A tryptophan on a loop, flanked by strand residues and a pair of tyrosines, marks the binding site on this DUF2255 family protein from a Chloroflexota bacterium. The binder was a 71-residue helical miniprotein. All structures and binding outcomes here came from computational prediction, not measurement.

Target: MARETTLQRLRSSREVNITVKGRRSGRDISLPVWFVLDEGRSSLWLLPIRGSRSPWFRNLEADPQVRLEVGGESLSARASVQRDPAVVQDIVERFKARYTAREFERYYSGVDVAIEVPLSHGG

Starting binder: SYIEEVIDKLIKFIKSKNFKSAKKYIKKVLKKGISDEKKKRLKKILKMLEMEEVDEETIEQVFNIIQLLDQ

A model of the two together, with the target as the first chain:
Amino acid sequence: MARETTLQRLRSSREVNITVKGRRSGRDISLPVWFVLDEGRSSLWLLPIRGSRSPWFRNLEADPQVRLEVGGESLSARASVQRDPAVVQDIVERFKARYTAREFERYYSGVDVAIEVPLSHGG
Amino acid sequence: SYIEEVIDKLIKFIKSKNFKSAKKYIKKVLKKGISDEKKKRLKKILKMLEMEEVDEETIEQVFNIIQLLDQ
């Protein structure tokens, strides 16, 4: 199934390409981002590197439709924003476990939001 | 390691908005024996920094690409 192939690609990749709609231009804005896979929820988690001040987060906040691309596979979903500090901190700890605390702290600051992107349940 | 040195210098140049030095440094690194994947990432950063306007959205994209060198 296409969803199963996408999940397999995500498991073997350390980044995913995301596309969001630019809130001012209306054009597609694409960039690679780190992520953490949450297989129990059939979703992935994203953290903007400057939290809610990050440009791509502001675009997603205005239009939460996001396209994910990994290894030639593509999936579109409606992202949800999590602002609960306990949830955000949990996702930060998952990022540090995957990418190490040192590398995480090299890039991330002011992280006050986490974004969940559903991958749809397989069947 | 060499790639960690490259990452640290690029972050410093980009944070200080010293894009001229960032581009010059990337051109030097591209002459080294680094993996094809890392060269691809650095070439993308170089192209983005050559754009007519380097705005905050571009700077964010550059930082995200620099993260990919951390593999």

The binder laid its fourth helix across the site, near the target's Trp34, while its first helix met the target's Arg106 and Tyr107. Every change below was made in the binder, and the contact partners named belong to the target.

The first round changed Glu4 to Phe, Leu68 to Tyr and Gln71 to Phe. Glu4 had no lasting partner, Leu68 lay against Glu15 and Pro32, and Gln71 touched Arg14 and hydrogen-bonded to Glu15. Predicted affinity fell sharply, and no reliable pose emerged. The rings may have crowded this charged edge.

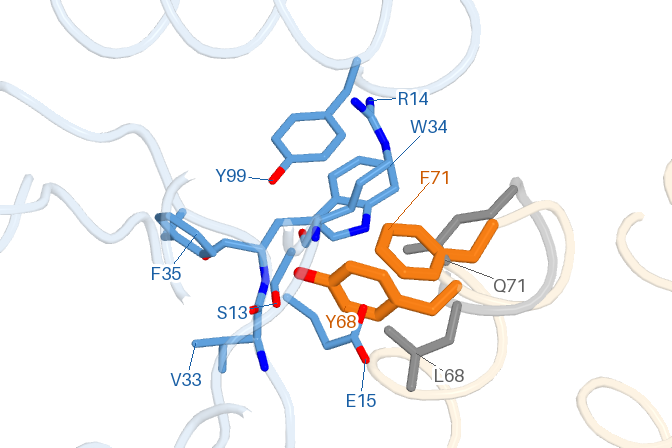
Leu68 to Tyr and Gln71 to Phe near Arg14 and Glu15, overlaid on the earlier pose, with old side chains gray, new ones orange and target residues blue. Here and below, any dashes link polar atoms that lie close in one sampled model; the text follows the consensus of the predictions, so the two can differ.

Next came Glu56 to Arg and Glu60 to Lys, in the fourth helix. Glu56 grazed Pro55, while Glu60 nestled against Ser54, Pro55 and Trp56, hydrogen-bonding to the serine and the tryptophan's backbone. The pair was predicted to destabilize the complex greatly, leaving its placement uncertain. Lysine cannot accept those bonds, and both new charges may have been repelled by the target's Arg50.

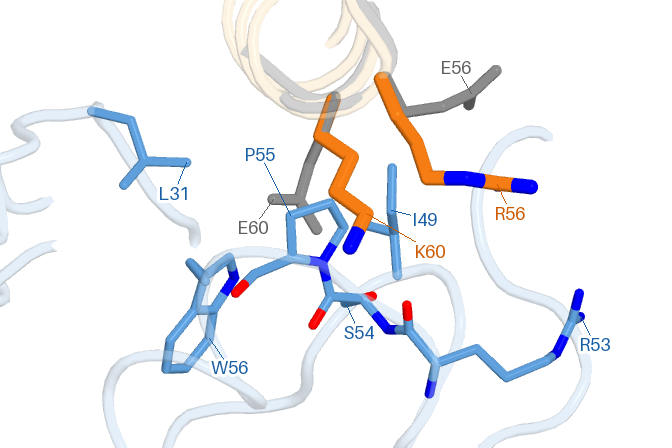
Glu60 to Lys and Glu56 to Arg near Ser54, Pro55 and Trp56, overlaid on the earlier pose.

Round three tried Phe63 to Val, Ile65 to Leu and Leu68 to Phe, at positions touching Ile49, Pro32, and Glu15 with Pro32, respectively. This variant was predicted to bind more weakly. Phe68 also reached Val33 and Trp34, but the binder's Asn64 lost its hydrogen bond to the Pro32 backbone, suggesting that the ring nudged the helix.

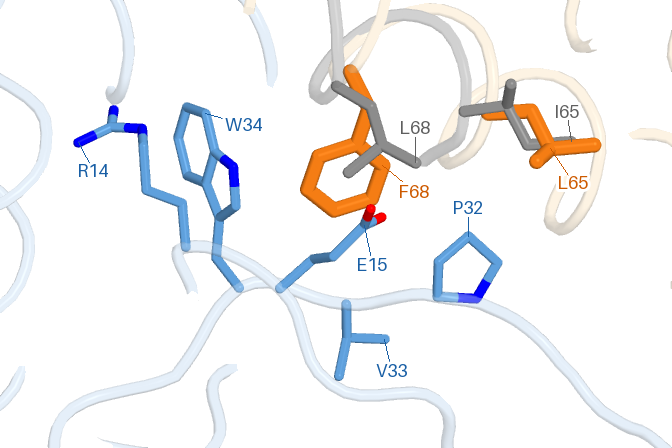
Leu68 to Phe and Ile65 to Leu beside Glu15, Pro32 and Trp34.

Lys15 to Gln, Glu60 to Met and Gln61 to Phe followed. Lys15 brushed Arg106, Glu60 bonded to Ser54 and Trp56, and Gln61 rested on Leu31. Predicted affinity dropped steeply, without a dependable pose. Losing the carboxylate at 60 was again a plausible cause.

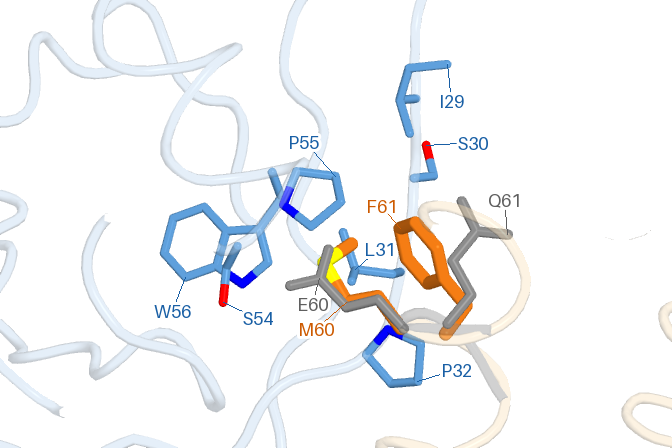
Glu60 to Met and Gln61 to Phe near Leu31 and Trp56, overlaid on the earlier pose.

Round five changed Asn64 to Glu and Ile66 to Val. Asn64 touched Leu31 and bonded to the Pro32 backbone, and Ile66 leaned on Tyr107. Much weaker binding was predicted, with no settled pose. Glutamate lacks asparagine's hydrogen-bond donor and probably put a charge in greasy surroundings.

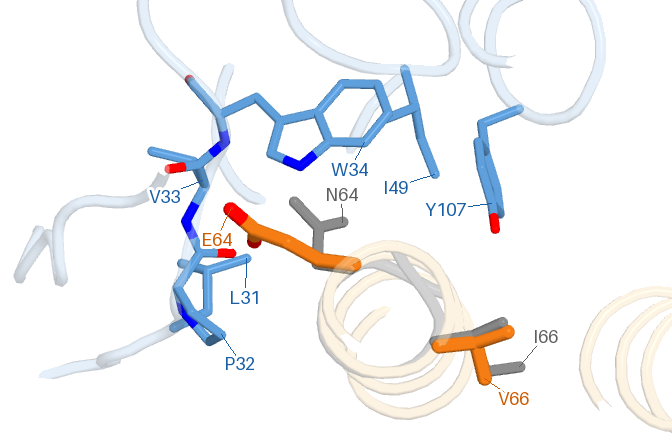
Asn64 to Glu and Ile66 to Val near Pro32 and Tyr107, overlaid on the earlier pose.

Glu57 to Arg was then paired with Gln71 to His. Glu57 touched Pro55 and hydrogen-bonded to Asn59, while Gln71 met Arg14 and Glu15. The complex was predicted to be far less stable. Arg57 lay on Ile29 instead and His71 only skimmed Arg14. Both hydrogen bonds vanished, along with that of the binder's Asn64, which may explain the decline.

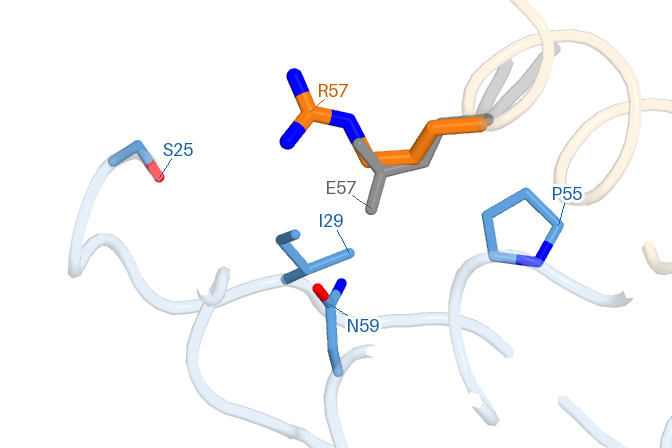
Glu57 to Arg among Ile29, Pro55 and Asn59.

Round seven combined Glu57 to Leu, Asn64 to Tyr and Gln71 to His, replacing hydrogen-bond partners of Asn59, Pro32 and Glu15. Predicted affinity fell. Leu57 covered Ile29 and Pro55, His71 touched Arg14, and Tyr64 reached in to bond with Trp56 and the Ile49 backbone. Those gains apparently did not repay the original bonds and a lost salt bridge from the binder's Arg41 to Glu15.

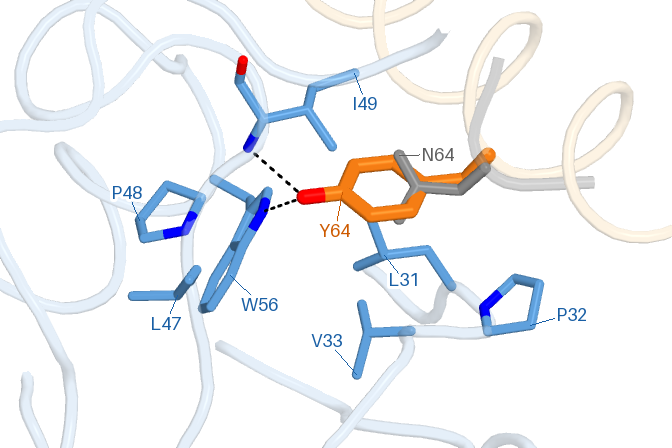
Asn64 to Tyr among Leu31, Val33, Ile49 and Trp56.

Round eight changed Ile11 to Leu and Gln67 to Met. Ile11, in the first helix, touched Arg106 and Tyr107; Gln67 lay against Trp34 and Tyr107 and hydrogen-bonded to Tyr108. The variant was predicted to bind more tightly and replaced the starting sequence as the working design. Leu11 kept Tyr107, while Met67 fitted among Trp34, Ile49, Tyr107 and Tyr108. A flexible nonpolar chain probably suited this aromatic pocket better than an amide, though the leucine may have contributed.

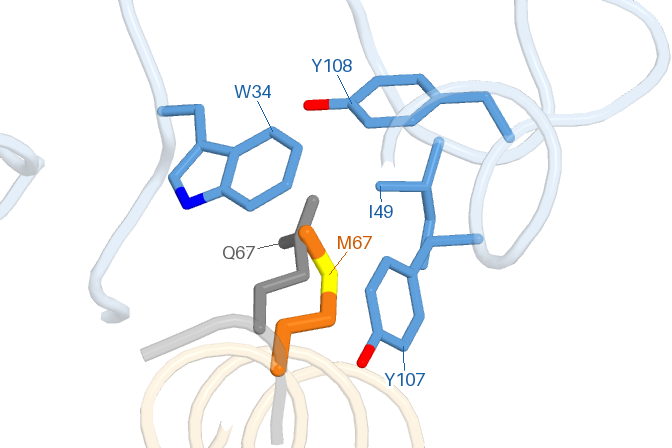
Gln67 to Met among Trp34, Ile49, Tyr107 and Tyr108.

On that background came Glu57 to Leu and Glu60 to Ser. Glu57 now touched Ile29 and bonded to Asn59, and Glu60 met Leu31, Pro55 and Trp56. Predicted affinity plunged, and the binder could not be placed reliably. Leucine cannot bond to Asn59, and serine was probably too short to stand in for glutamate.

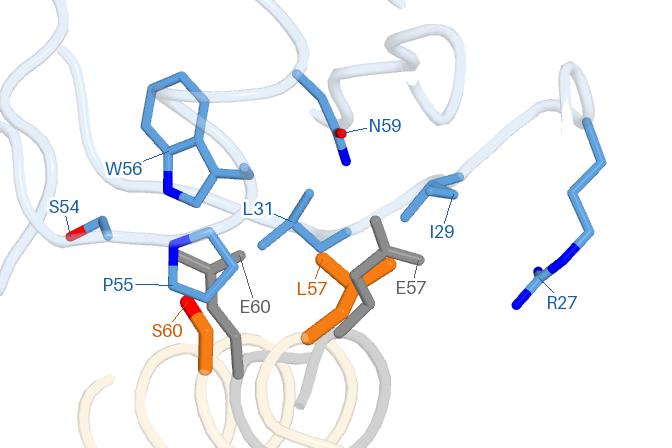
Glu57 to Leu and Glu60 to Ser near Pro55, Trp56 and Asn59.

Round ten made Lys15 to Arg, Glu56 to Asp and Phe63 to Ile. Lys15 sat near the like-charged Arg50, Glu56 touched Pro55, and Phe63 touched Ile49 and Tyr107. Together they were predicted to stabilize the complex, and all were carried forward. Arg15 bonded to the Arg106 backbone, Asp56 formed a salt bridge with Arg50, and Ile63 retained Ile49. Trading repulsion for attraction at Arg50 was a likely benefit.

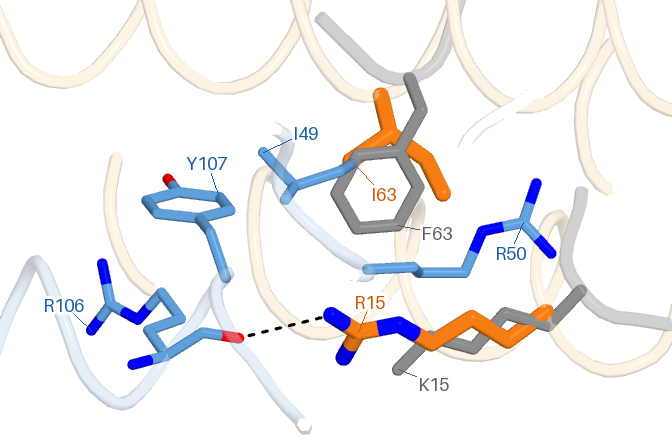
Phe63 to Ile and Lys15 to Arg near Ile49, Arg50 and Arg106.

Gln61 to Glu, Ile66 to Thr and Met67 to Lys came next. Gln61 touched Leu31 and bonded to the Ser30 backbone, Ile66 grazed Tyr107, and Met67 filled the aromatic pocket. The prediction was for far weaker binding. Glu61 lost the backbone bond, Thr66 stayed marginal, and Lys67 gave up Ile49 and Tyr108. The pocket likely disfavored a charge, and the binder's nearby Asp70 lost its bonds to Arg106 and Tyr107.

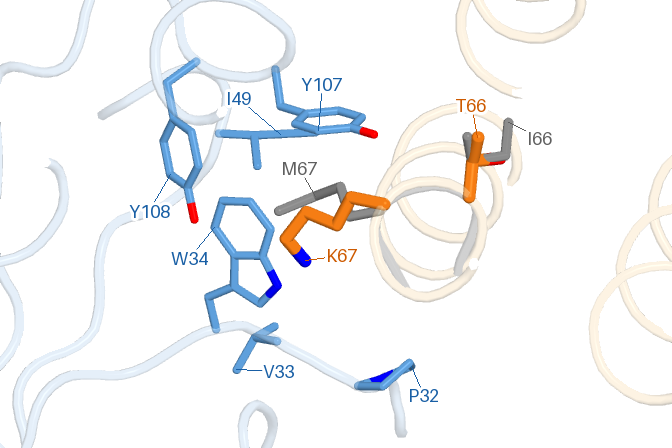
Met67 to Lys and Ile66 to Thr near Trp34 and Tyr107.

Round twelve changed Leu11 to Ala and Glu60 to Asp. Leu11 rested on Arg106 and Tyr107; Glu60 by now paired with Arg50, bonded to Ser54 and touched Ile49 and Pro55. Predicted affinity fell a long way. Ala11 had no stable partner and Asp60 kept only Pro55, so reach seemed to matter even with the charge preserved.

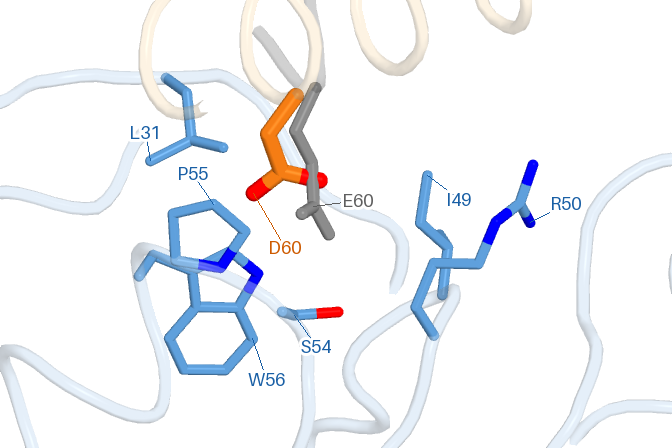
Glu60 to Asp near Arg50, Ser54 and Pro55.

Glu4 to Pro and Ile66 to Tyr followed. Glu4 now formed a salt bridge with Arg102, though close to the like-charged Glu103, and Ile66 scarcely met Tyr107. They were predicted to destabilize the complex. Tyr66 settled against Tyr107, but Pro4 only brushed Arg106. The lost bridge, or proline's missing backbone NH in a helix, may have outweighed the added packing.

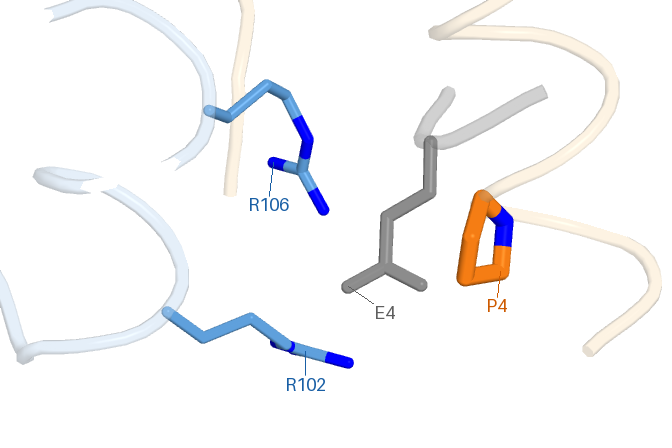
Glu4 to Pro near Arg102 and Arg106, with the old binder overlaid on the new pose.

Round fourteen tried Glu4 to Asp, Glu57 to Gln and Asp70 to Glu. Glu4 paired with Arg102, Glu57 met Ile29, Pro55 and Asn59, and Asp70, just beyond the fourth helix, bonded to Arg106 and Tyr107 beside Glu103. Predicted affinity rose, making this the working design. Asp4 engaged Arg106 through a salt bridge and its own backbone, Gln57 preserved the old contacts, and Glu70 kept its bonds while packing against Trp34 and Tyr107. A closer grip around Arg106 plausibly helped.

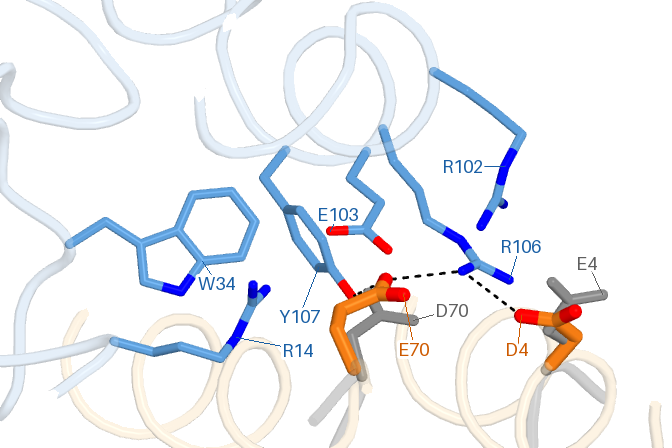
Asp70 to Glu and Glu4 to Asp near Trp34, Arg106 and Tyr107.

Then came Arg15 to Gln, Gln61 to Leu and Leu68 to Lys. Arg15 and Gln61 bonded to the backbones of Arg106 and Ser30, and Leu68 lay on Glu15 and Pro32. This variant was predicted to bind much more weakly. Both backbone bonds disappeared. Lys68 gained a salt bridge with Glu15, but the binder's Arg41 lost its own, so probably little was won.

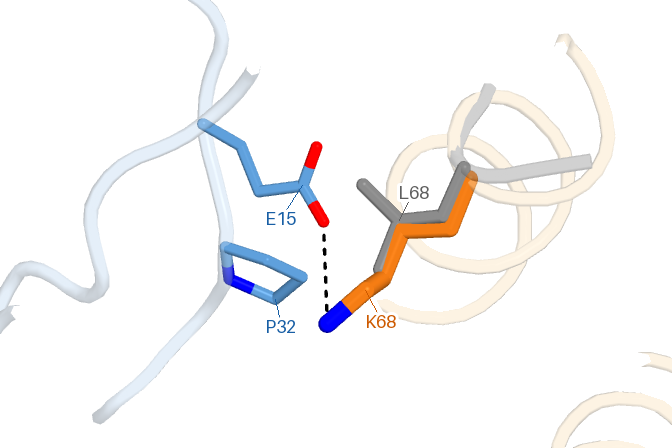
Leu68 to Lys beside Glu15 and Pro32.

Round sixteen changed Asp56 to Phe, Gln57 to Ala and Gln61 to Leu, at positions bonded to Arg50, Asn59 and Ser30. Predicted affinity declined. The binder shifted, with Phe56 on Arg50 and Pro55, Ala57 on Pro55 and Leu61 on Leu31. Nonpolar contact apparently could not replace the polar links.

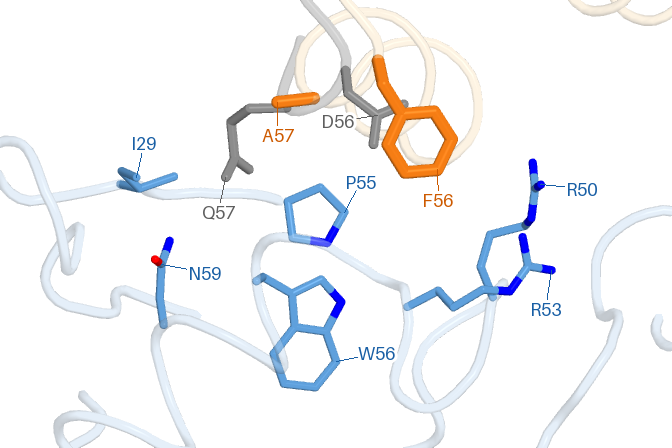
Asp56 to Phe and Gln57 to Ala near Arg50, Pro55 and Asn59.

The design from round fourteen was the best overall, with a confidently modelled interface and far higher predicted affinity than the start. It carried Asp4, Leu11, Arg15, Asp56, Gln57, Ile63, Met67 and Glu70.

Final binder: SYIDEVIDKLLKFIRSKNFKSAKKYIKKVLKKGISDEKKKRLKKILKMLEMEEVDDQTIEQVINIIMLLEQ

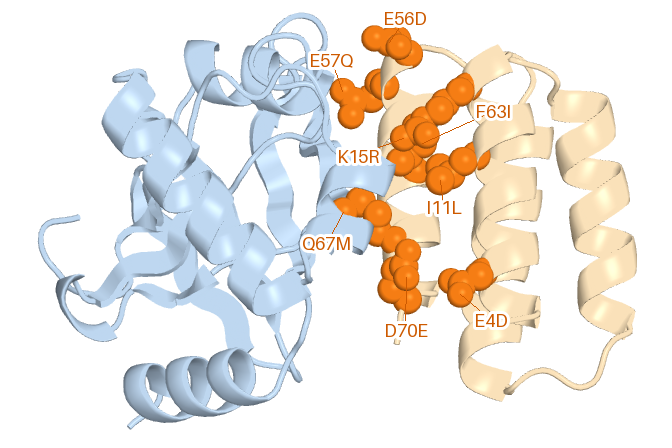
The final complex, with the target pale blue, the binder pale orange and side chains that differ from the start as orange spheres.

Because changes always came in groups, each position's role remains an inference. The predictions favored a nonpolar center: methionine at binder position 67 in the pocket by Trp34, isoleucine at 63 on Ile49, leucine at 11 on Tyr107 and leucine at 68 on Pro32. Around it they favored acids facing the target's arginines, at 4, 8 and 70 for Arg106 and at 56 and 60 for Arg50, with glutamate's full length at 60. They also favored hydrogen-bonding side chains: Arg15 for the Arg106 backbone, Gln57 for Asn59 and Gln61 for the Ser30 backbone. They disfavored designs that replaced Glu60 or Asn64, put positive charge at 56, 57 or 67, placed rings at 68, or traded the polar rim for nonpolar residues.